# Design review: a minibinder against tRNA pseudouridine synthase B

A glutamate in an acidic loop was the landmark of this site on tRNA pseudouridine synthase B from the Bacteroidota/Chlorobiota group. Beside it lay a nonpolar patch rich in leucine, and beyond that a helix bearing a phenylalanine and several charged side chains. All structures and binding outcomes here came from computation, and none from experiment.

Target sequence: MLRDLPVVKGKISDEDLKRGAFILIDKPLGWTSFDVVSRIRSVLRKRFDRKNIKVGHGGTLDPLATGLLIVAVGPATKKLASIQADDKEYEGIIRLGAVTPSYDLETEPQDFKPVDHLTEEAIRQAMQSMEGEQEQLPPVYSAVRKGGERLYEKARRGEEVKEIKARKIRVFKFEPLRIHPPELEFKAHVSKGTYIRTLAHDLGQKLGCGAYLASLRRTRSGDFHIGDAQSMDEWFQQNS

Starting binder, 76 residues: MSDFKFPPDFEDLPEDARRLMRFFFRQFRRYGDPAYAEQLLRFIERQIDRYRGDPHLRRLFRKYLRYFKREIRRRQ

Backbone model:
């Protein structure tokens, strides 16, 4: 926990800017992490008539995700690297019985398979087997196209995809919250840099039916919790 | 099966923007719910304002605002 710097809920004071503060935002769908930071910076610079207010975030939240985004203002921006390294907790929905090239709803579901035969025991066992240390490849679909061909197409053919390396991650917990096939509500506690999209895909492969990430919400990053966050509308109303 | 194909210069937009724009447009195509179309257009308008200092990206987002308005109208 960063004991010397406050989390400020509500209106930011001049003292907060001077000492540094964290703002916890519940990022809605339809905003990128950069959008949120940029808007907060603009609001504070206008309200305090200062051009030099620093604002940054403590770990990018996927554009298709909602939930906890940690924003630092002023001197608190010096703490962002350590915050970005913290463990994370997520909730969401995995759709069983189909795949997407992007492992989420950026792309269309395809290759539908029946899931009625899957038992809760089989699903729980598969998820538990994914706990611990493992290696992940980043989802290749989001990479920039080169030479008129998407990088995931190259990866499927076994061609070398430059700059894509497996990385070590740790899954501390990966468990169902509600099993109602084809929907699987889940909770995950993971190390920094874990791709939940890849966990969803890999679970579908283990179960033999395919899967993709249908929704994602970050609920914790280190000692910061979604319960202490504000909606963007509330924050802007209080600070404009 | 095959994905809807965007004009080639779509890939010149920032990655996070592309992901949201693809998501909202594809959800609109799949379900027909005008809320997805509205979210797509509002998002692009926000990017135009955000990138006021980058004339190239601003023009590209304006191009795609017009592009998606036409695509949405054609499907309504």
């Amino acid at each position: 926990m960063l004991r010397d710097l406050p989390v400020v809920k509500g209106k930011i004071s001049d003292e907060d800017l001077k000492r540094g503060a964290f703002i916890l935002i519940d990022k809605p769908l339809g905003w990128t992490s950069f959008d949120v930071v940029s808007r907060i910076r603009s609001v504070l610079r206008k309200r305090f008539d200062r051009k030099n207010i620093k604002v940054g975030h403590g770990g990018t939240l996927d554009p298709l995700a909602t939930g906890l985004l940690i924003v630092a203002v002023g001197p608190a921006t010096k703490k962002l690297a350590s915050i970005q390294a913290d463990d994370k907790e997520y909730e969401g929905i995995i759709r069983l019985g189909a795949v997407t090239p992007s492992y989420d709803l950026e792309t269309e579901p395809q290759d539908f398979k029946p899931v009625d035969h899957l038992t809760e025991e089989a699903i729980r066992q598969a998820m538990q087997s994914m706990e611990g240390e493992q290696e992940q490849l980043p989802p290749v679909y989001s990479a920039v196209r080169k030479g008129g061909e998407r990088l995931y197409e190259k990866a499927r053919r076994g061609e070398e995809v430059k700059e894509i390396k497996a990385r070590k991650i740790r899954v501390f917990k990966f468990e169902p919250l509600r099993i109602h096939p084809p929907e699987l509500e889940f909770k995950a506690h993971v190390s920094k840099g874990t791709y939940i999209r890849t966990l969803a895909h890999d679970l579908g492969q283990k179960l033999g039916c395919g899967a993709y990430l249908a929704s994602l919400r970050r609920t914790r990053s280190g000692d910061f919790h979604i319960g202490d966050a504000q909606s963007m509308d509330e924050w802007f109303q209080q600070n404009s | 099966m095959s994905d809807f194909k965007f004009p080639p210069d779509f890939e010149d937009l920032p990655e996070d923007a592309r992901r949201l724009m693809r998501f909202f447009f594809r959800q609109f195509r799949r379900y027909g719910d005008p809320a997805y179309a509205e979210q797509l257009l509002r998002f692009i308008e926000r990017q135009i304002d955000r990138y006021r200092g980058d004339p190239h990206l601003r023009r590209l987002f304006r191009k795609y605002l017009r592009y998606f308005k036409r695509e949405i109208r054609r499907r309504q």

In the starting model, binder helix 2 ran along the target's loops, with R19 and R22 meeting the landmark glutamate, E106, and with L20, F23 and F24 covering the nonpolar patch. Binder helix 3 lay against the target stretch from G30 to D35. Each variant was made from the baseline, meaning the best design so far, and was compared with it. All substitutions were in the binder.

## 1. D16->S

D16->S, in helix 2, was predicted to be strongly deleterious. The aspartate had rested against target T32 and P63, and serine touched the same residues, so the contacts did not explain the loss. The carboxylate may have supplied a polar interaction that a short, neutral hydroxyl could not. The starting design remained the baseline.

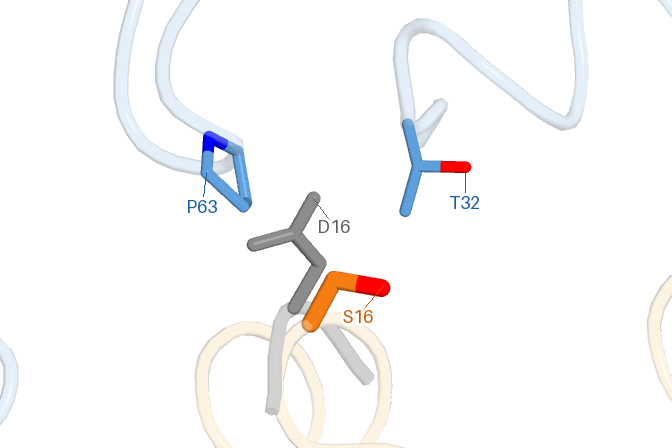
D16->S beside target T32 and P63, with the old side chain in gray, the new one in orange and target residues in blue. Each close-up shows one of several predicted models, with close polar atoms joined by dashes; the text follows the consensus of the predictions, so the two can differ.

## 2. Y31->T

With Y31->T, also in helix 2, predicted binding was improved. Neither tyrosine nor threonine made a lasting contact with the target, but nearby binder R29 gained a salt bridge to target E108. Removing the bulky ring may have let this part of the helix settle differently against the acidic loop. T31 was carried into the new baseline.

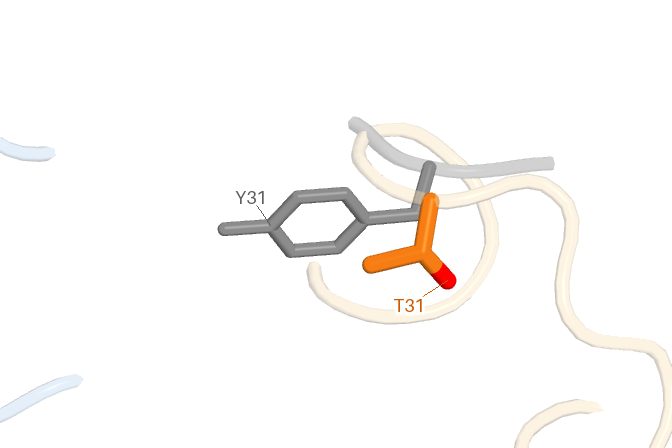
Y31->T, with no target residue near enough to be drawn.

## 3. E11->H and R22->E

Combining E11->H in helix 1 with R22->E in helix 2 sharply reduced predicted binding. In the baseline, binder E11 formed a salt bridge with target R145, while binder R22 lay against target E106 and paired with its charge. The variant could not be placed reliably on the target, so its contacts were unknown. A carboxylate facing E106 would plausibly be repelled, but the loss of the acid at position 11 could also have contributed. Neither substitution was kept.

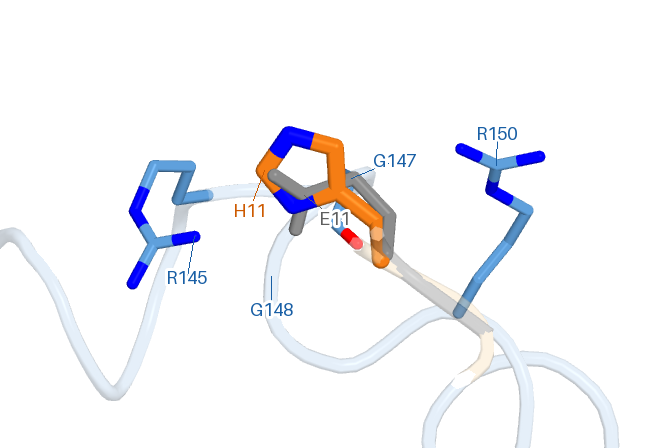
E11->H, with the variant overlaid on the baseline pose, near target R145, G147, G148 and R150.

## 4. D16->L and R30->Y

The helix 2 pair D16->L and R30->Y was predicted to be highly deleterious. Binder D16 had sat against target T32 and P63, and binder R30 had formed a salt bridge with target E108. No dependable binding arrangement emerged once both charges were replaced by neutral side chains. The result fitted the earlier hint that position 16 favored aspartate, although the two effects could not be separated. The baseline stood.

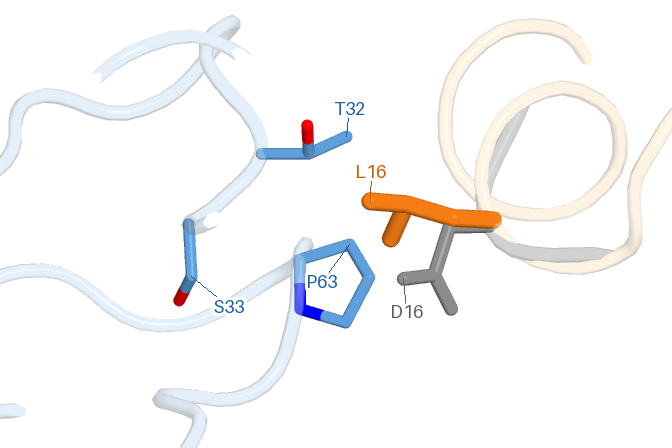
D16->L, superimposed on the baseline pose, with target T32, S33 and P63.

## 5. F24->S

F24->S in helix 2 left predicted binding essentially unchanged. The phenylalanine had covered target L29 and G30, whereas serine made no persistent contact. Elsewhere, binder Q39 came to rest on target G30, and the salt bridges from binder R29 to target E108 and from binder R50 to target D35 were lost. The ring appeared dispensable, perhaps because the interface could rearrange around its absence. The baseline retained F24.

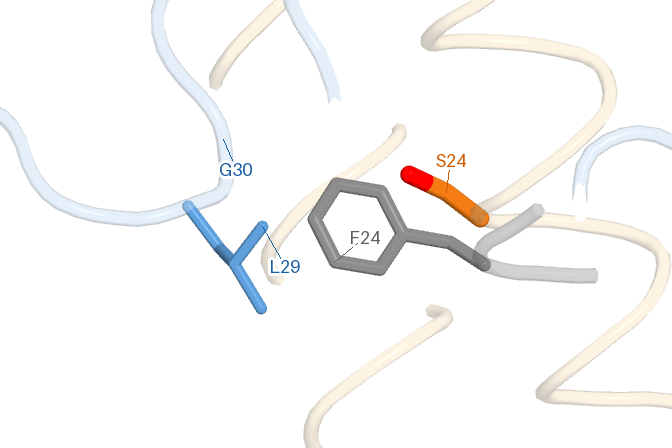
F24->S next to target L29 and G30.

## 6. E11->D

Shortening a helix 1 acid with E11->D was predicted to be neutral. Glutamate had paired with target R145. Aspartate preserved that salt bridge, added another to target R150 and lay against target A143 and R145. The extra contacts brought no clear benefit, possibly because charge pairs exposed to water often contribute little net energy. The substitution was not adopted.

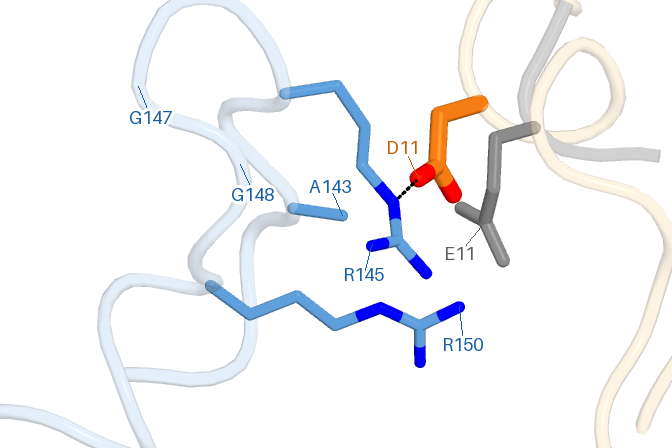
E11->D among target A143, R145, G147, G148 and R150.

## 7. R26->F and R42->I

Together, R26->F in helix 2 and R42->I in helix 3 were predicted to be beneficial. Binder R26 had donated a hydrogen bond to the backbone of target E106 and leaned on E108. Phenylalanine gave up that bond and lay against target T107 and E108, while binder R30 gained a contact with target P109. Position 42 had no stable contact before or after.

A flat ring may have suited the nonpolar parts of this loop, since even a glutamate offers methylene groups to pack against. An indirect effect of I42 remained possible, however, as neither substitution was tested alone. Both entered the baseline.

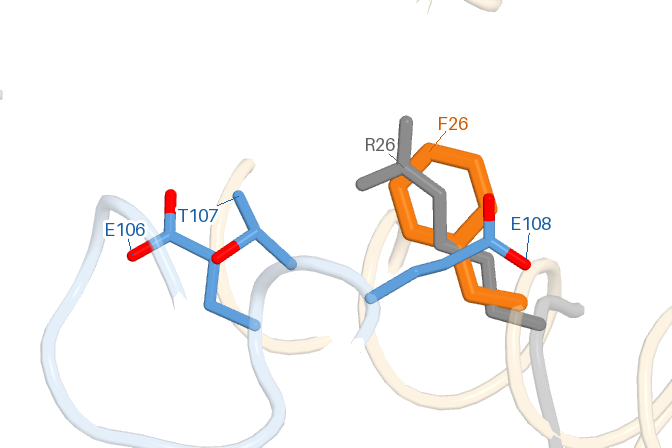
R26->F alongside target E106, T107 and E108.

## 8. L20->D and R30->A

Predicted binding was greatly reduced by L20->D with R30->A, both in helix 2. Binder L20 had nestled among target G30, W31, P63 and L64, and binder R30 had touched target P109. The model found no convincing placement for the variant. Burying a carboxylate in the nonpolar patch would be expected to carry a heavy desolvation cost, though trimming R30 may have added to the loss. Both substitutions were dropped.

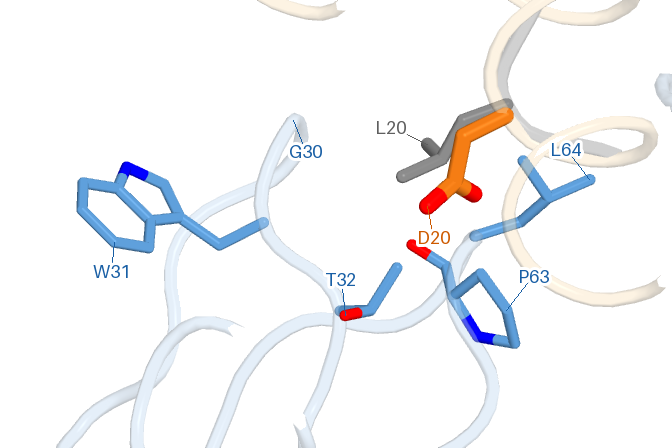
L20->D, laid onto the baseline pose, with target G30, W31, T32, P63 and L64.

## 9. D16->E and L20->K

The variant carrying D16->E and L20->K, a turn apart on helix 2, was predicted to be strongly deleterious. The original residues had both touched target P63, with D16 also reaching T32 and L20 reaching G30, W31 and L64. The new complex was too uncertain for contacts to be assigned.

Charges of either sign at position 20 had now accompanied large losses, consistent with a need for a nonpolar side chain. Each came with a second substitution, however, and here the longer acid at position 16 might also have fitted poorly. The baseline was retained.

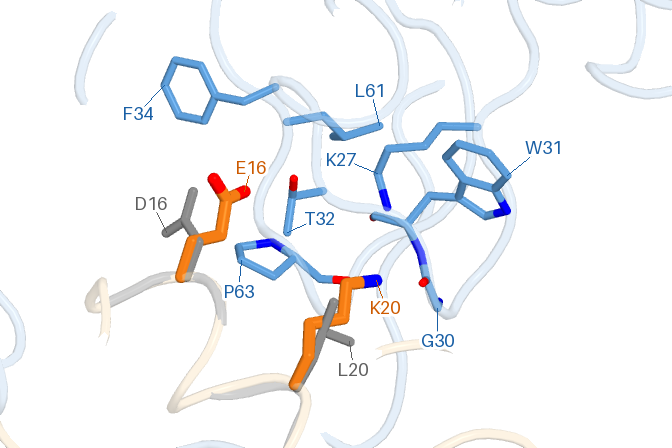
L20->K and D16->E, overlaid on the baseline pose, with target K27, G30, W31, T32, F34, L61 and P63.

## 10. R29->K

R29->K in helix 2 was predicted to be neutral. Lysine formed a salt bridge with target E108 just as arginine had, suggesting that either long, positively charged side chain could serve here. R29 stayed in the baseline.

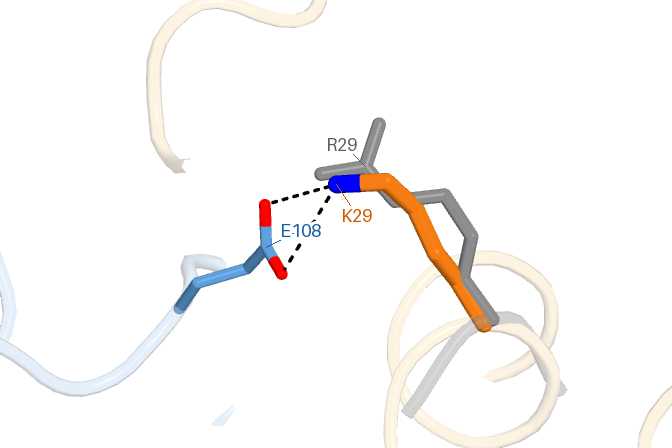
R29->K beside target E108.

## 11. F26->K

After F26->K in helix 2, predicted binding was much reduced. The ring had rested on target T107 and E108, and the lysine variant had no trustworthy bound position. A positive charge might have seemed a natural match for the acidic loop, and arginine had been accommodated here in earlier baselines. One possible explanation was shape: phenylalanine and arginine both offer a broad, flat group, which lysine lacks. F26 was kept.

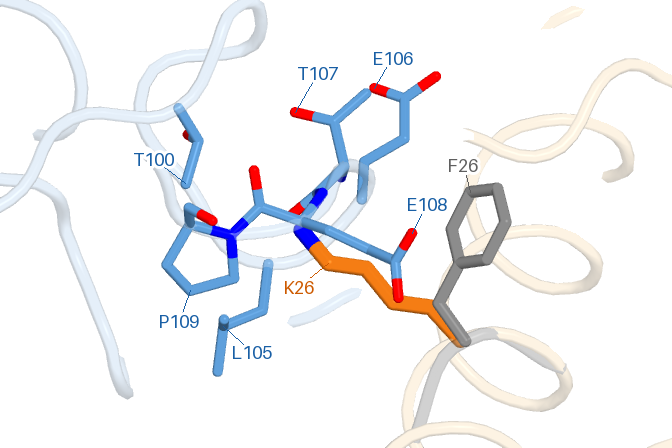
F26->K, superimposed on the baseline pose, with target T100 and L105 through P109.

## 12. R19->Y and R22->Y

The double substitution R19->Y and R22->Y in helix 2 was predicted to be severely deleterious. Binder R19 had formed salt bridges with target D62, D104 and E106, despite the like charge of target R197 nearby, and binder R22 had also paired with E106. With the tyrosines, the binder could not be docked with confidence. Neutral rings presumably left this acidic cluster without its partners, although the share belonging to each arginine was unresolved. Both arginines stayed.

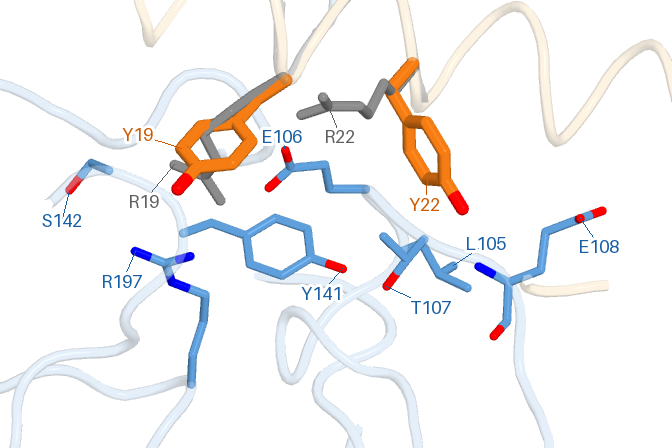
R19->Y and R22->Y, laid onto the baseline pose, with target L105 through E108, Y141, S142 and R197.

## 13. D12->E

Predicted binding was effectively unchanged by D12->E in helix 1. Neither acid held a contact with the target, so adding a methylene while preserving the charge probably altered little at the interface. The baseline kept D12.

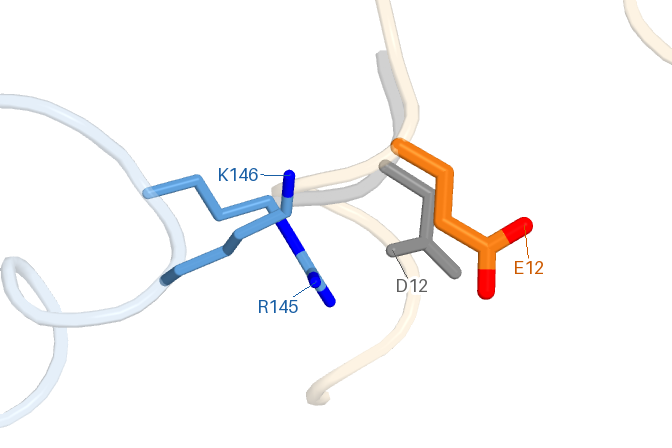
D12->E, with target R145 and K146 in view.

## 14. D12->E and Y64->H

Pairing D12->E with Y64->H in helix 4 was predicted to be neutral. Neither position engaged the target consistently, before or after substitution. Because D12->E had been neutral alone, the smaller, more polar ring at position 64 appeared to be tolerated too. Neither was carried forward.

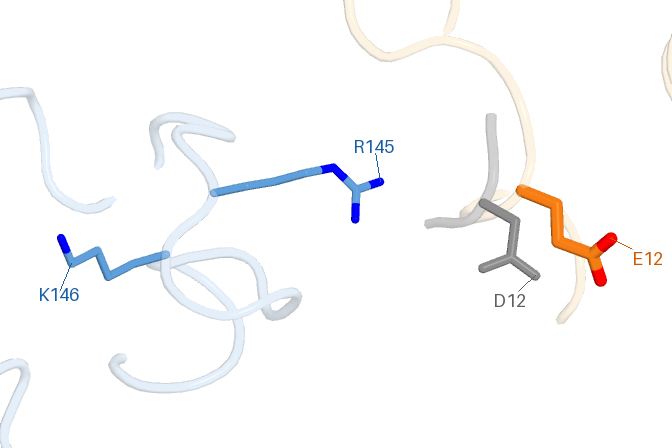
D12->E in the double variant, shown with target R145 and K146.

## 15. F23->V

F23->V in helix 2 reduced predicted binding by a wide margin. The phenylalanine had fitted against target L29, L64 and L105, and the valine variant yielded no reliable complex. Although nonpolar, valine was probably too short to span these leucines, and its branching near the backbone is also less favorable in a helix. Unlike its neighbor F24, this ring appeared central to the interface, and it was retained.

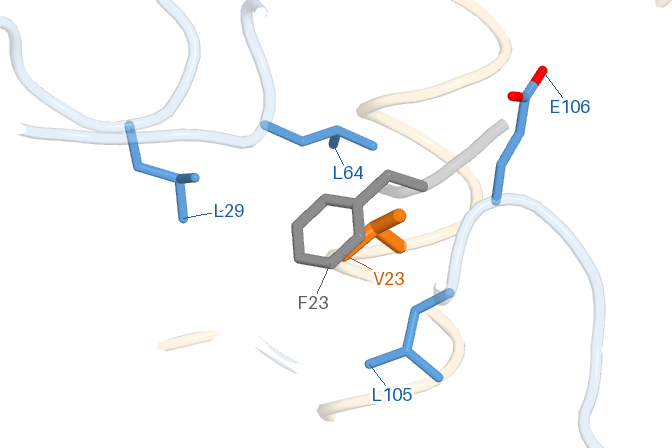
F23->V, overlaid on the baseline pose, with target L29, L64, L105 and E106.

## 16. P55->G

P55->G in helix 4 was predicted to be neutral. Neither residue made sustained contact with the target, and any added backbone flexibility had no evident effect on the modelled interface. The baseline kept its proline.

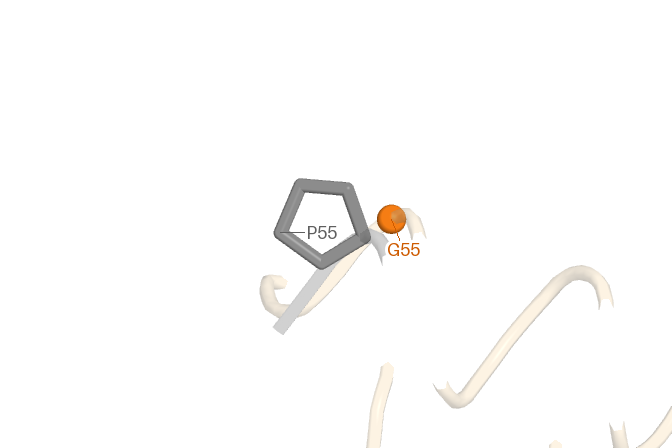
P55->G, with no target residue within drawing distance.

## 17. R50->I

With R50->I in helix 3, predicted binding was improved. Arginine had lain against target F34 and formed a salt bridge with D35, whereas isoleucine packed against both. Around it, binder Y51 gained a contact with target F34, and binder D49 formed a salt bridge with target R39. Farther off, binder R19 came to touch target P63.

A compact nonpolar side chain may have matched the target's aromatic ring better and let helix 3 settle so that its neighbors could engage, outweighing the lost charge pair. I50 joined the baseline.

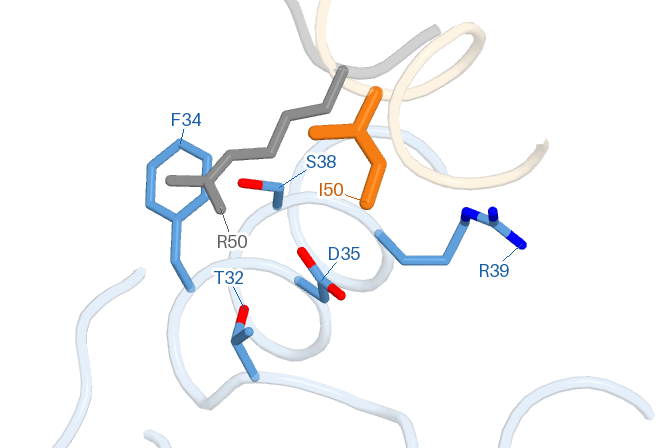
R50->I with target T32, F34, D35, S38 and R39.

## The resulting design and what the predictions favored

The best design carried Y31->T, R26->F, R42->I and R50->I, and its predicted binding was greatly improved over the start, with a confidently modelled interface.

Final sequence: MSDFKFPPDFEDLPEDARRLMRFFFFQFRRTGDPAYAEQLLIFIERQIDIYRGDPHLRRLFRKYLRYFKREIRRRQ

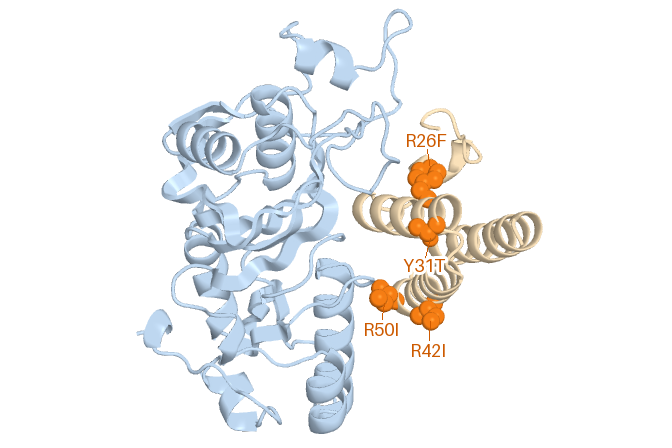
The whole final complex, with the target in pale blue, the binder in pale orange and side chains that differ from the start as orange spheres.

The predictions favored a helix 2 that combined nonpolar anchors with well-placed charges. Position 23 called for a large hydrophobic side chain, here phenylalanine, against target L29, L64 and L105. Position 16 favored aspartate beside target T32 and P63, and position 26 favored phenylalanine over lysine near target E108. Single substitutions supported each of these preferences. Paired substitutions pointed less directly to leucine at position 20, in the nonpolar patch, and to arginines at 19 and 22, facing the acids around target E106.

On helix 3, the models preferred isoleucine to arginine at position 50, against target F34 and D35. Binder F43, R46 and Q47 also made contacts but were never varied. Threonine at 31 appeared to help indirectly, while positions 11, 12, 24, 29, 55 and 64 each tolerated a substitution with no clear predicted gain.

The predictions argued against shrinking F23, replacing D16, putting a charge at position 20 or removing the positive charges facing target E106. They also cautioned against choosing residues by charge alone: at positions 26 and 50, a nonpolar side chain was favored over a basic one even with a target acid alongside.